The target is phosphate transport system protein PhoU from Suttonella indologenes.

Target sequence: MERIGDECCKIARFLKNSEVELENAIWKELRPATRLAKNLLSRTIDILARNDTEAAYILIKDDEELDVQYHNAIRVISSYMIEDTSKITQGIDVLMAAKALERIGDHCINIAESTIFATEGEDIRKHAKRDIRASSR

Starting antibody Fv, with heavy (HC) and light (LC) chains each numbered sequentially: VH: EVQLVESGGGLVQPGRSLRLSCAASGFTFSDYDMHWVRQVPGKGLEWVSGIRDNGGTTGYVKSVKGRFTISRDNAKNSLYLQMNSLRAEDTALYYCVKENEPGVSTGQFGSWGQGTLVTVSS VL: DIQMTQSPSTLSASVGDRVTITCRASQSVRRRLAWYQQKPGKAPKFLIYKAPYLERGTPSRFSGSGDGTEFSLTISSLQPDDFATYYCLEFLFGLATFGQGTKVEIK

Predicted starting complex, target first:
């Protein structure tokens, strides 16, 4: 069984469980990052299923928003813990979940890079340069 | 505590081979991507090679591709660099390097060994 | 091949100065850029990832910026501990390139 496929399944199960927890008041601060991570994962699964190198390039270009949402969540959750020390344990759990979502994004990027590399080899940086230049608008 | 201990460096003649080893401890080795980075004494850093946590994907800097082979043995918590057809320009201190986060390669090199010196000289 | 060019090669500064180091990529690396600090006889220390984000333990006087081909590392008020050589690193598609380094020296 392909290791990349197994990794995607484990990530999908984590996101499903995290959705249930996001209905809690303090956990709702993770909704933007969770939505982005689910979008990246869904697209990554499609990239793997179709060996779609063009979609892989687009996914790599789109990764930055999850990093932004992750760092925003850290800031907001940290503010909650400072304002109310009774929220520290829950705040730490939410920050650990936020880190897990950020790592899911990095996994998706590495899978997309591996898909491209398997098809294109050393020409990979020519295509990345071309695609990055085209998307800079 | 993460520990990375390199060995296998030494003085060799051009055209010969060396095998570098890195013994890892203090973390679950099989969960992390690993790298080799080298530094010529008094000069800057050069990334040499990287390997995914499962050993399935490798990368090499252009100057060593085809001559060097990175490998890992997850049962022995060990990273290796087989260096063939050595050249004078391969002379450097070689660092074993661990990625910060499990299962990803992002260039976040948070843990480094002390290095092992390779000298390639006639 | 991606080439990473740092400037200046050497920078002389006093404690309290604001210093800025630049890193240019020969082609876009988006925000996949890291910064490292190295002191003589020591392994490099990881400071900044994905262009602007500080690694845990990096003092807040450090900041990074940039996207695409142009990046900078700024130290807002130089401290004695900050005299070192700094390297940028791009990491894209499982391949990495360091810049040649910038040495920050006491004036």
């Amino acid at each position: 069984m392909e290791r990349i496929g197994d990794e995607c399944c484990k990530i999908a199960r984590f996101l499903k469980n995290s959705e249930v927890e996001l209905e809690n008041a303090i956990w709702k601060e993770l909704r933007p990052a969770t939505r982005l991570a689910k979008n990246l994962l869904s697209r990554t699964i499609d990239i793997l299923a179709r060996n779609d190198t063009e979609a892989a390039y687009i996914l790599i270009k789109d990764d930055e928003e999850l990093d932004v949402q992750y760092h925003n969540a850290i800031r907001v959750i940290s503010s909650y813990m400072i304002e109310d020390t009774s929220k520290i344990t829950q705040g730490i759990d939410v920050l650990m979940a936020a880190k897990a979502l950020e790592r899911i994004g990095d996994h998706c990027i590495n899978i997309a890079e591996s898909t491209i590399f398997a098809t294109e080899g050393e020409d990979i940086r020519k295509h990345a340069k071309r695609d990055i230049r085209a998307s800079s608008r | 505590e993460v520990q990375l201990v390199e060995s296998g460096g030494g003085l060799v003649q051009p055209g010969r081979s060396l095998r570098l080893s890195c013994a890892a401890s203090g973390f679950t080795f099989s969960d992390y991507d690993m790298h080799w980075v080298r530094q010529v004494p008094g000069k800057g850093l050069e990334w040499v090679s990287g390997i995914r946590d499962n050993g399935g994907t490798t990368g090499y800097v252009k100057s060593v591709k085809g001559r060097f082979t990175i490998s890992r043995d997850n049962a022995k918590n060990s990273l290796y660099l087989q260096m063939n057809s050595l050249r004078a320009e391969d002379t450097a201190l070689y660092y074993c390097v661990k990625e910060n986060e499990p299962g990803v390669s992002t260039g976040q090199f948070g843990s480094w060994g002390q290095g092992t010196l390779v000298t390639v000289s006639s | 091949d991606i080439q990473m060019t740092q400037s200046p090669s050497t920078l002389s500064a006093s404690v309290g100065d604001r210093v800025t180091i630049t890193c240019r990529a020969s082609q876009s690396v988006r925000r996949r850029l890291a910064w490292y600090q190295q002191k003589p006889g020591k392994a490099p220390k990881f400071l900044i990832y994905k262009a602007p984000y500080l690694e845990r333990g990096t003092p807040s006087r450090f900041s990074g910026s940039g996207d695409g081909t142009e990046f900078s590392l700024t130290i807002s008020s130089l401290q004695p501990d900050d005299f070192a050589t700094y390297y940028c690193l791009e990491f894209l598609f499982g391949l990495a390139t360091f810049g040649q380094g910038t040495k920050v020296e006491i004036k």

All structures and binding effects described here are computed predictions, not measurements.

## Candidate 1: HC R52K + N54D

Both positions lie in CDR-H2. HC R52 grazes target N110 and S114, and HC N54 rests against target R3. Predicted engagement of the target intensifies, and this variant becomes the current lead.

HC K52 only brushes N110, and HC D54 has no steady partner. Elsewhere, LC Q27 trades target K129 for a hydrogen bond to the R125 backbone, while LC S28 and F93 reach target R130. The gain may come from this resettling, since the changed residues' own contacts do not explain it.

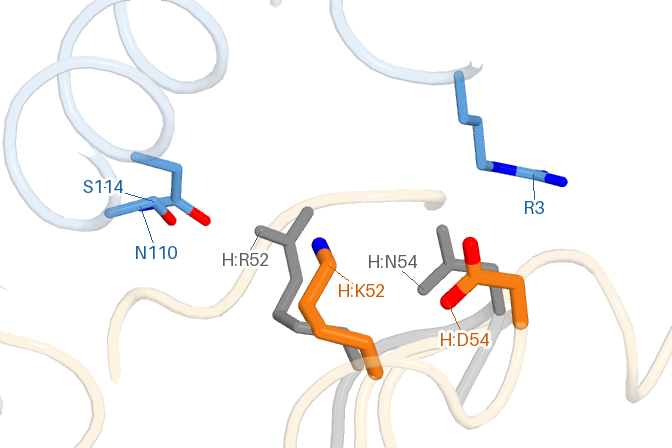
HC R52K + N54D near target R3, N110 and S114, with old side chains gray, new ones orange and target residues blue. Throughout, dashed lines are the polar contacts of just the one model drawn; only those that persist from model to model count as bonds in the text.

## Candidate 2: LC Q27I + R30V + L92S + F93H

In CDR-L1, Q27 hydrogen-bonds to target R125 and R130, while R30 contacts target K61 and forms a salt bridge with E64. In CDR-L3, L92 skims the surface and F93 lies against target I60, E113, I116, I124, R125 and R130. The substitutions are predicted to be roughly neutral for affinity, so the current lead stays.

LC I27 meets target K129, LC V30 meets E64, and LC S92 remains peripheral. LC H93 retains E113 and I124, with a backbone hydrogen bond to the former. The LC R30 salt bridge appears dispensable in this combination.

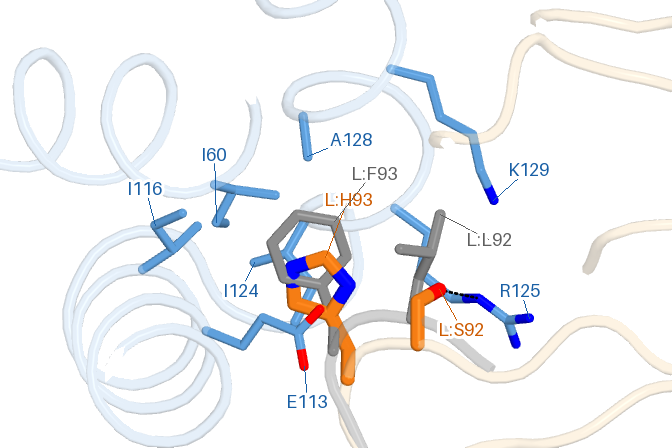
LC F93H + L92S beside target I60, E113, I116, I124 and R125.

## Candidate 3: LC R30G + T97S

LC R30 contacts target K61 and E64, and LC T97, in CDR-L3, hydrogen-bonds to target R125. The variant is predicted to bind less avidly than the current lead and is dropped.

No reliable binding mode emerges. Glycine removes the side chain and loosens the backbone, which may cost more than valine does, but T97S could also contribute.

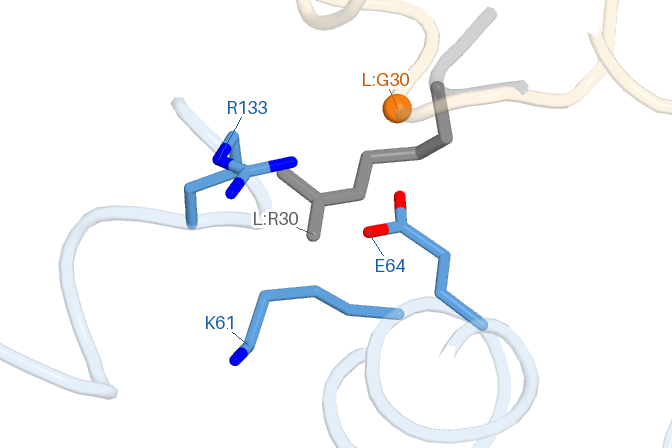
LC R30G near target K61, E64 and R133.

## Candidate 4: HC V104I with LC Y53K + F93L + L95Q

HC V104, in CDR-H3, sits against target D106 and H107, and LC Y53, in CDR-L2, against target D67 and H71. LC F93 covers the patch around target I60 and I116, and LC L95 holds target R125. Of the current lead and this variant, the better predicted binder is the lead, by far.

The variant cannot be placed with confidence. Two aromatic rings disappear, plausibly weakening the packing, though no change can be singled out.

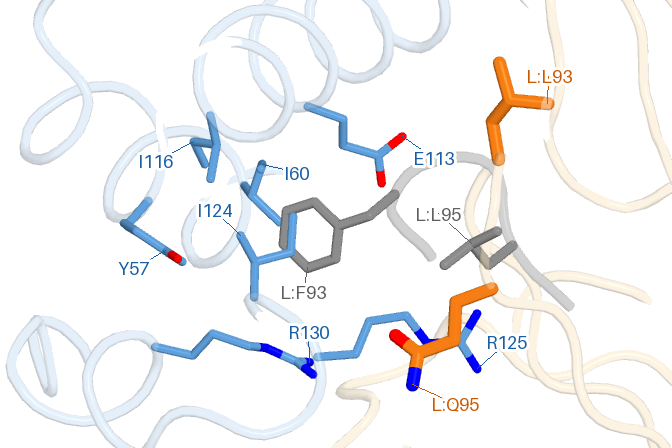
LC F93L + L95Q overlaid on the earlier pose, near target Y57, I60, I116, I124 and R125.

## Candidate 5: HC D53S with LC R30Y

HC D53, in CDR-H2, forms a salt bridge with target R3, as LC R30 does with target E64. Modelled engagement strengthens, and both changes enter the current lead.

HC S53 has no lasting contact, while LC Y30 settles against target I60. Since two salt bridges are lost, covering this nonpolar side chain with a ring may be worth more than those charge pairs.

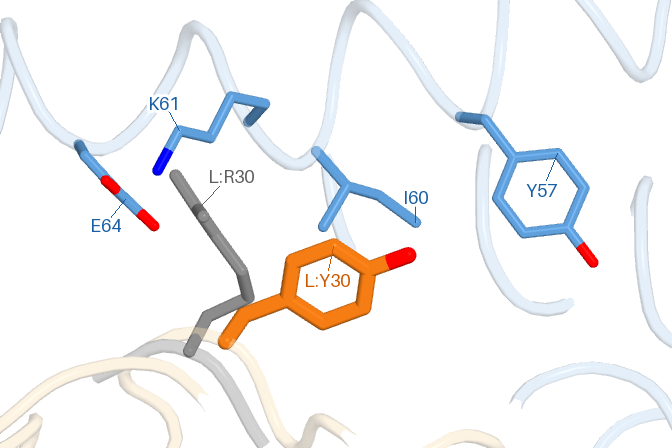
LC R30Y among target Y57, I60, K61 and E64.

## Candidate 6: LC R32Y + K50H

LC R32, in CDR-L1, pairs with target E113. LC K50, in CDR-L2, forms salt bridges with target D67, E102 and D106. The substitutions sharply reduce predicted affinity and are discarded.

No dependable pose is found. Tyrosine and a largely neutral histidine probably cannot compensate these acidic residues as arginine and lysine do.

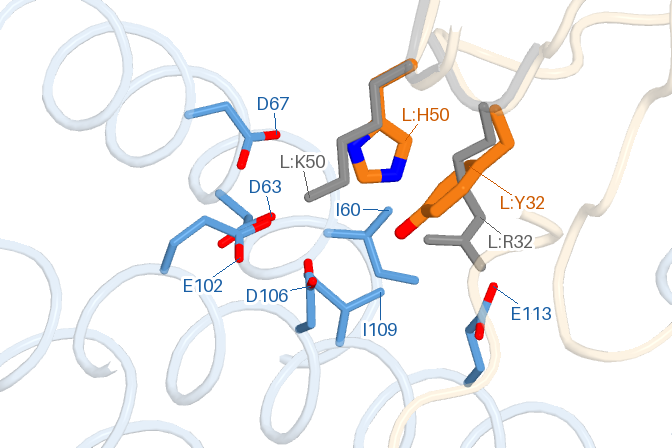
LC R32Y + K50H overlaid on the earlier pose, near target D67, E102, D106 and E113.

## Candidate 7: HC E101L with LC Y49F

HC E101, in CDR-H3, forms salt bridges with target K99 and R103. Framework residue LC Y49 touches and hydrogen-bonds to target H71. The variant is expected to bind far less avidly than the current lead, which stands.

HC L101 merely grazes target K99 and D106, and LC F49, lacking the hydroxyl, loses H71. Either loss of polar contact could account for the decline.

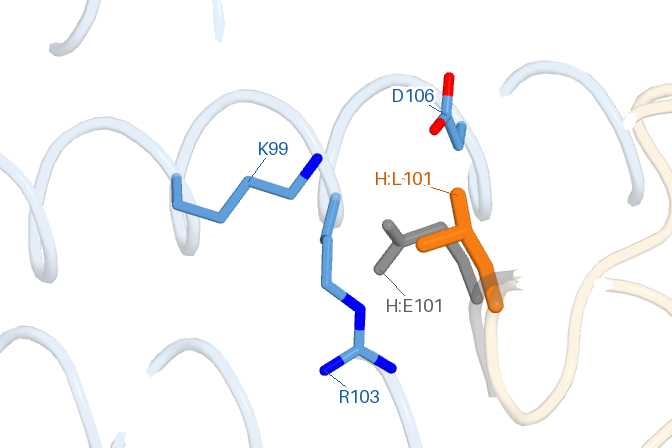
HC E101L near target K99, R103 and D106.

## Candidate 8: HC E101A with LC T97L

These changes replace the same charged partner of target K99 and R103, along with the threonine bonded to target R125. Between this variant and the current lead, the prediction strongly favors keeping the lead.

HC A101 scarcely reaches R103, HC P102 loses that residue too, and LC L97 only brushes R125. Nonpolar side chains seem poorly suited to these charged surroundings.

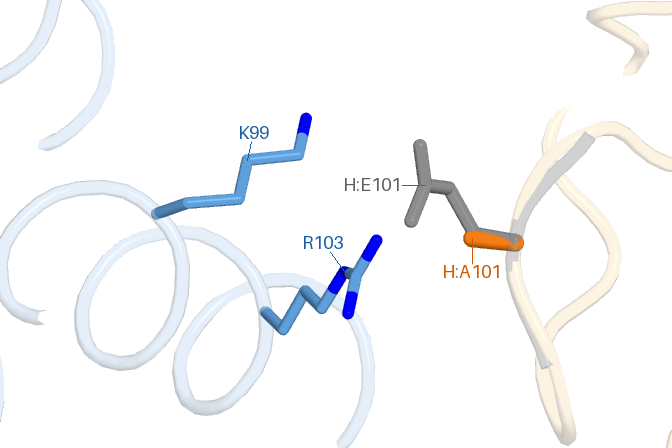
HC E101A beside target K99 and R103.

## Candidate 9: HC D33A + E101N + S105Y with LC F91L

HC D33 (CDR-H1) and LC F91 (CDR-L3) have no steady target contacts. HC E101 pairs with target K99 and R103, and the HC S105 backbone hydrogen-bonds to target N110. Predicted engagement increases, and all four changes join the current lead.

HC N101 rests against R103, HC Y105 keeps the backbone bond, LC L91 grazes target E113, and HC A33 stays out of contact. New hydrogen bonds join HC K52 to target S114 and the HC G103 backbone to target H107, while LC D1 forms a salt bridge with target R125. The loops may be seated better, though no single change earns the credit. Evidently HC 101 need not be charged.

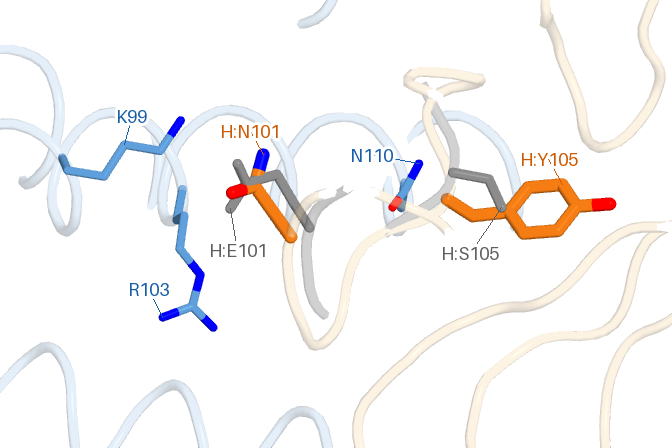
HC E101N + S105Y near target K99, R103 and N110.

## Candidate 10: HC E99D + N101D + Y105S with LC Y53K

In CDR-H3, E99 has no steady target partner, N101 meets target R103, and Y105 bonds to target N110. LC Y53 covers target D67 and H71. The substitutions greatly lower computed affinity, leaving the current lead in place.

The pose is uncertain. LC Y53K also appears in candidate 4, which casts suspicion on losing that ring, although the CDR-H3 changes may matter too.

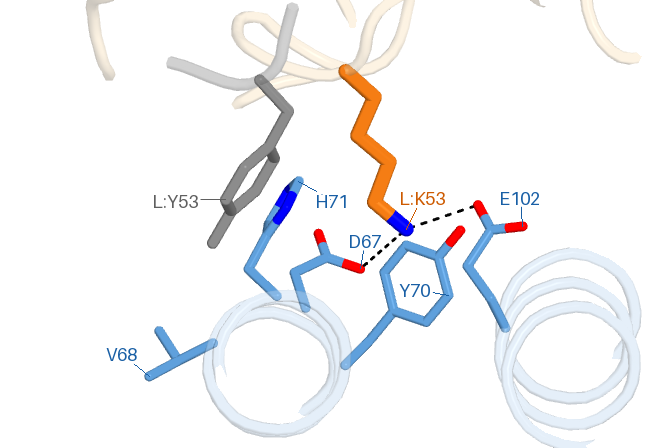
LC Y53K near target D67, Y70 and H71.

## Candidate 11: LC R32F + Y49D

LC R32 pairs with target E113, and LC Y49 hydrogen-bonds to target H71. The variant is predicted to bind much less avidly than the current lead and is set aside.

No trustworthy pose results. Removing a positive charge and adding a negative one probably clashes with this acidic face.

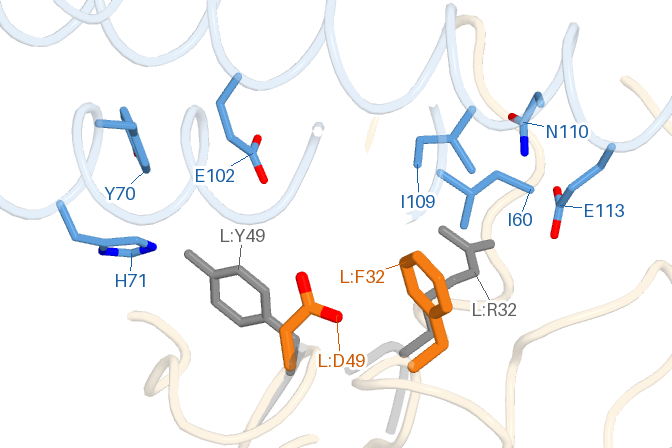
LC R32F + Y49D overlaid on the earlier pose, near target H71, E102 and E113.

## Candidate 12: LC R32L + F93V

LC R32 again starts opposite target E113, while LC F93 contacts target Y57, I60, E113, I116 and I124. Of the two designs, the current lead is by far the better predicted binder and is retained.

The antibody shifts. LC L32 finds no stable partner, LC V93 just reaches I116, and the contacts with target R103, S114 and R125 made by HC N101, HC K52 and LC D1 disappear. Valine is probably too short for the patch, compounding the lost salt bridge.

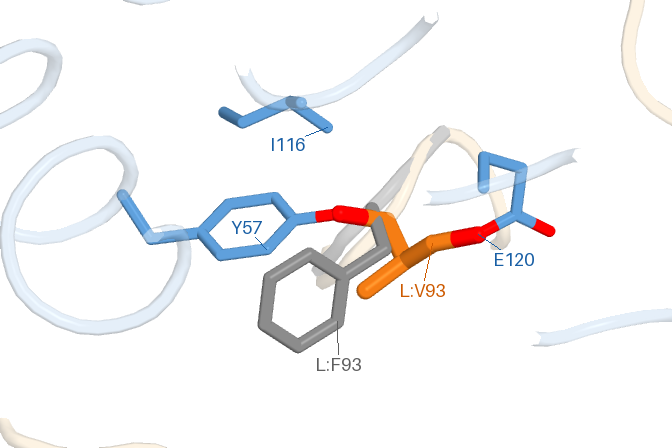
LC F93V near target Y57, I116 and E120, with the old binder overlaid on the new pose.

## Candidate 13: HC N101L with LC Y30L

HC N101 lies against target R103, and LC Y30 against target I60 and K61. Predicted engagement wanes steeply, so neither change is kept.

The variant has no well-defined placement. Leucine at HC 101 again accompanies a large decline, suggesting a need for polarity, though losing the LC 30 ring may contribute.

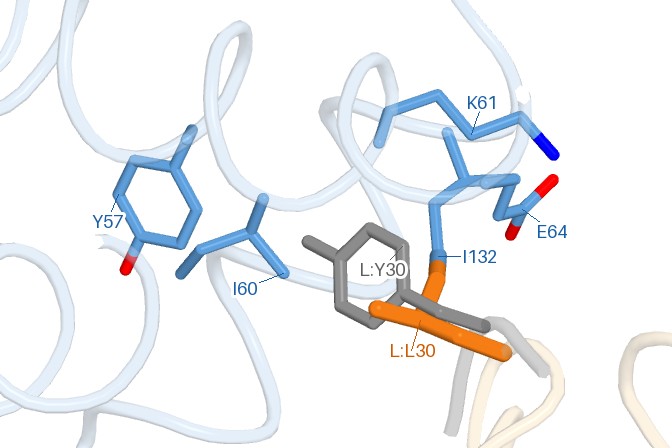
LC Y30L among target Y57, I60, K61 and E64.

## Candidate 14: HC Y105F with LC Y30F + R32H + L92F

HC Y105 and LC L92 make backbone hydrogen bonds to target N110 and R125, respectively. LC Y30 covers target I60 and K61, and LC R32 pairs with target E113. The substitutions markedly reduce predicted affinity and are not adopted.

HC F105 and LC F30 preserve their contacts, but LC H32 and F92 only skim E113. The pose moves, and HC K52, HC G103 and LC D1 lose their bonds to the target. The missing LC R32 salt bridge is a likely cause, as every replacement there accompanies a large drop, though none is tested alone.

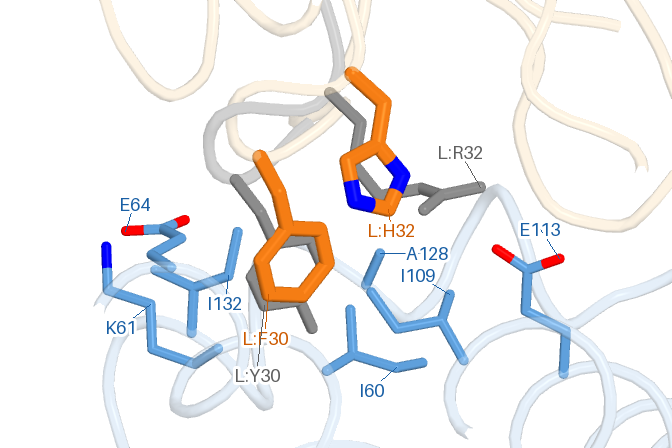
LC Y30F + R32H near target I60, K61, E64 and E113.

## What the predictions favor

The best design overall is candidate 9, carrying HC D33A + R52K + D53S + N54D + E101N + S105Y and LC R30Y + F91L. It is predicted to bind far better than the start, with moderate confidence in its interface.

Final sequence: VH: EVQLVESGGGLVQPGRSLRLSCAASGFTFSDYAMHWVRQVPGKGLEWVSGIKSDGGTTGYVKSVKGRFTISRDNAKNSLYLQMNSLRAEDTALYYCVKENNPGVYTGQFGSWGQGTLVTVSS VL: DIQMTQSPSTLSASVGDRVTITCRASQSVYRRLAWYQQKPGKAPKFLIYKAPYLERGTPSRFSGSGDGTEFSLTISSLQPDDFATYYCLELLFGLATFGQGTKVEIK

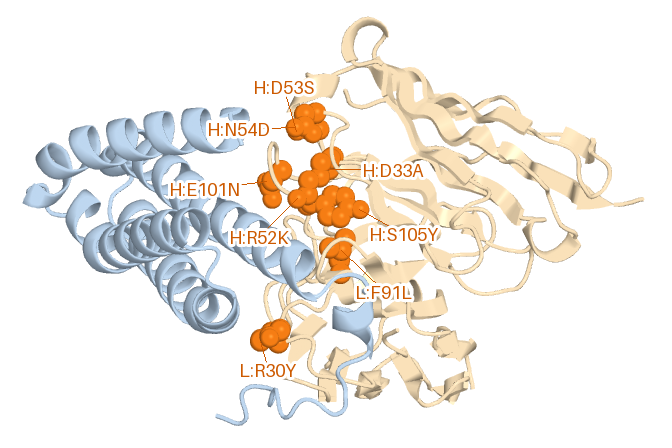
The final complex, with the target pale blue, the binder pale orange and side chains that differ from the start shown as orange spheres.

The predictions favor positive side chains facing the target's acids: LC R32 for E113, and LC K50 for D67, E102 and D106. They favor aromatic cover from LC Y30 over target I60 and K61, LC F93 over target Y57, I60, I116 and I124, and LC Y53 over target D67 and H71, with LC Y49 hydrogen-bonding to H71.

CDR-H3 appears to need a polar residue at HC 101, such as asparagine, beside target R103, and it makes backbone bonds to target H107 and N110. Target R125 is held by acidic LC D1 and E90, the LC T97 hydroxyl and the CDR-L3 backbone.

Since changes always come in groups, these assignments remain inferences. They argue against removing the charge at LC 32 or 50, nonpolar residues at HC 101, glycine at LC 30, replacing the tyrosines at LC 49 and 53, and small aliphatic residues at LC 93.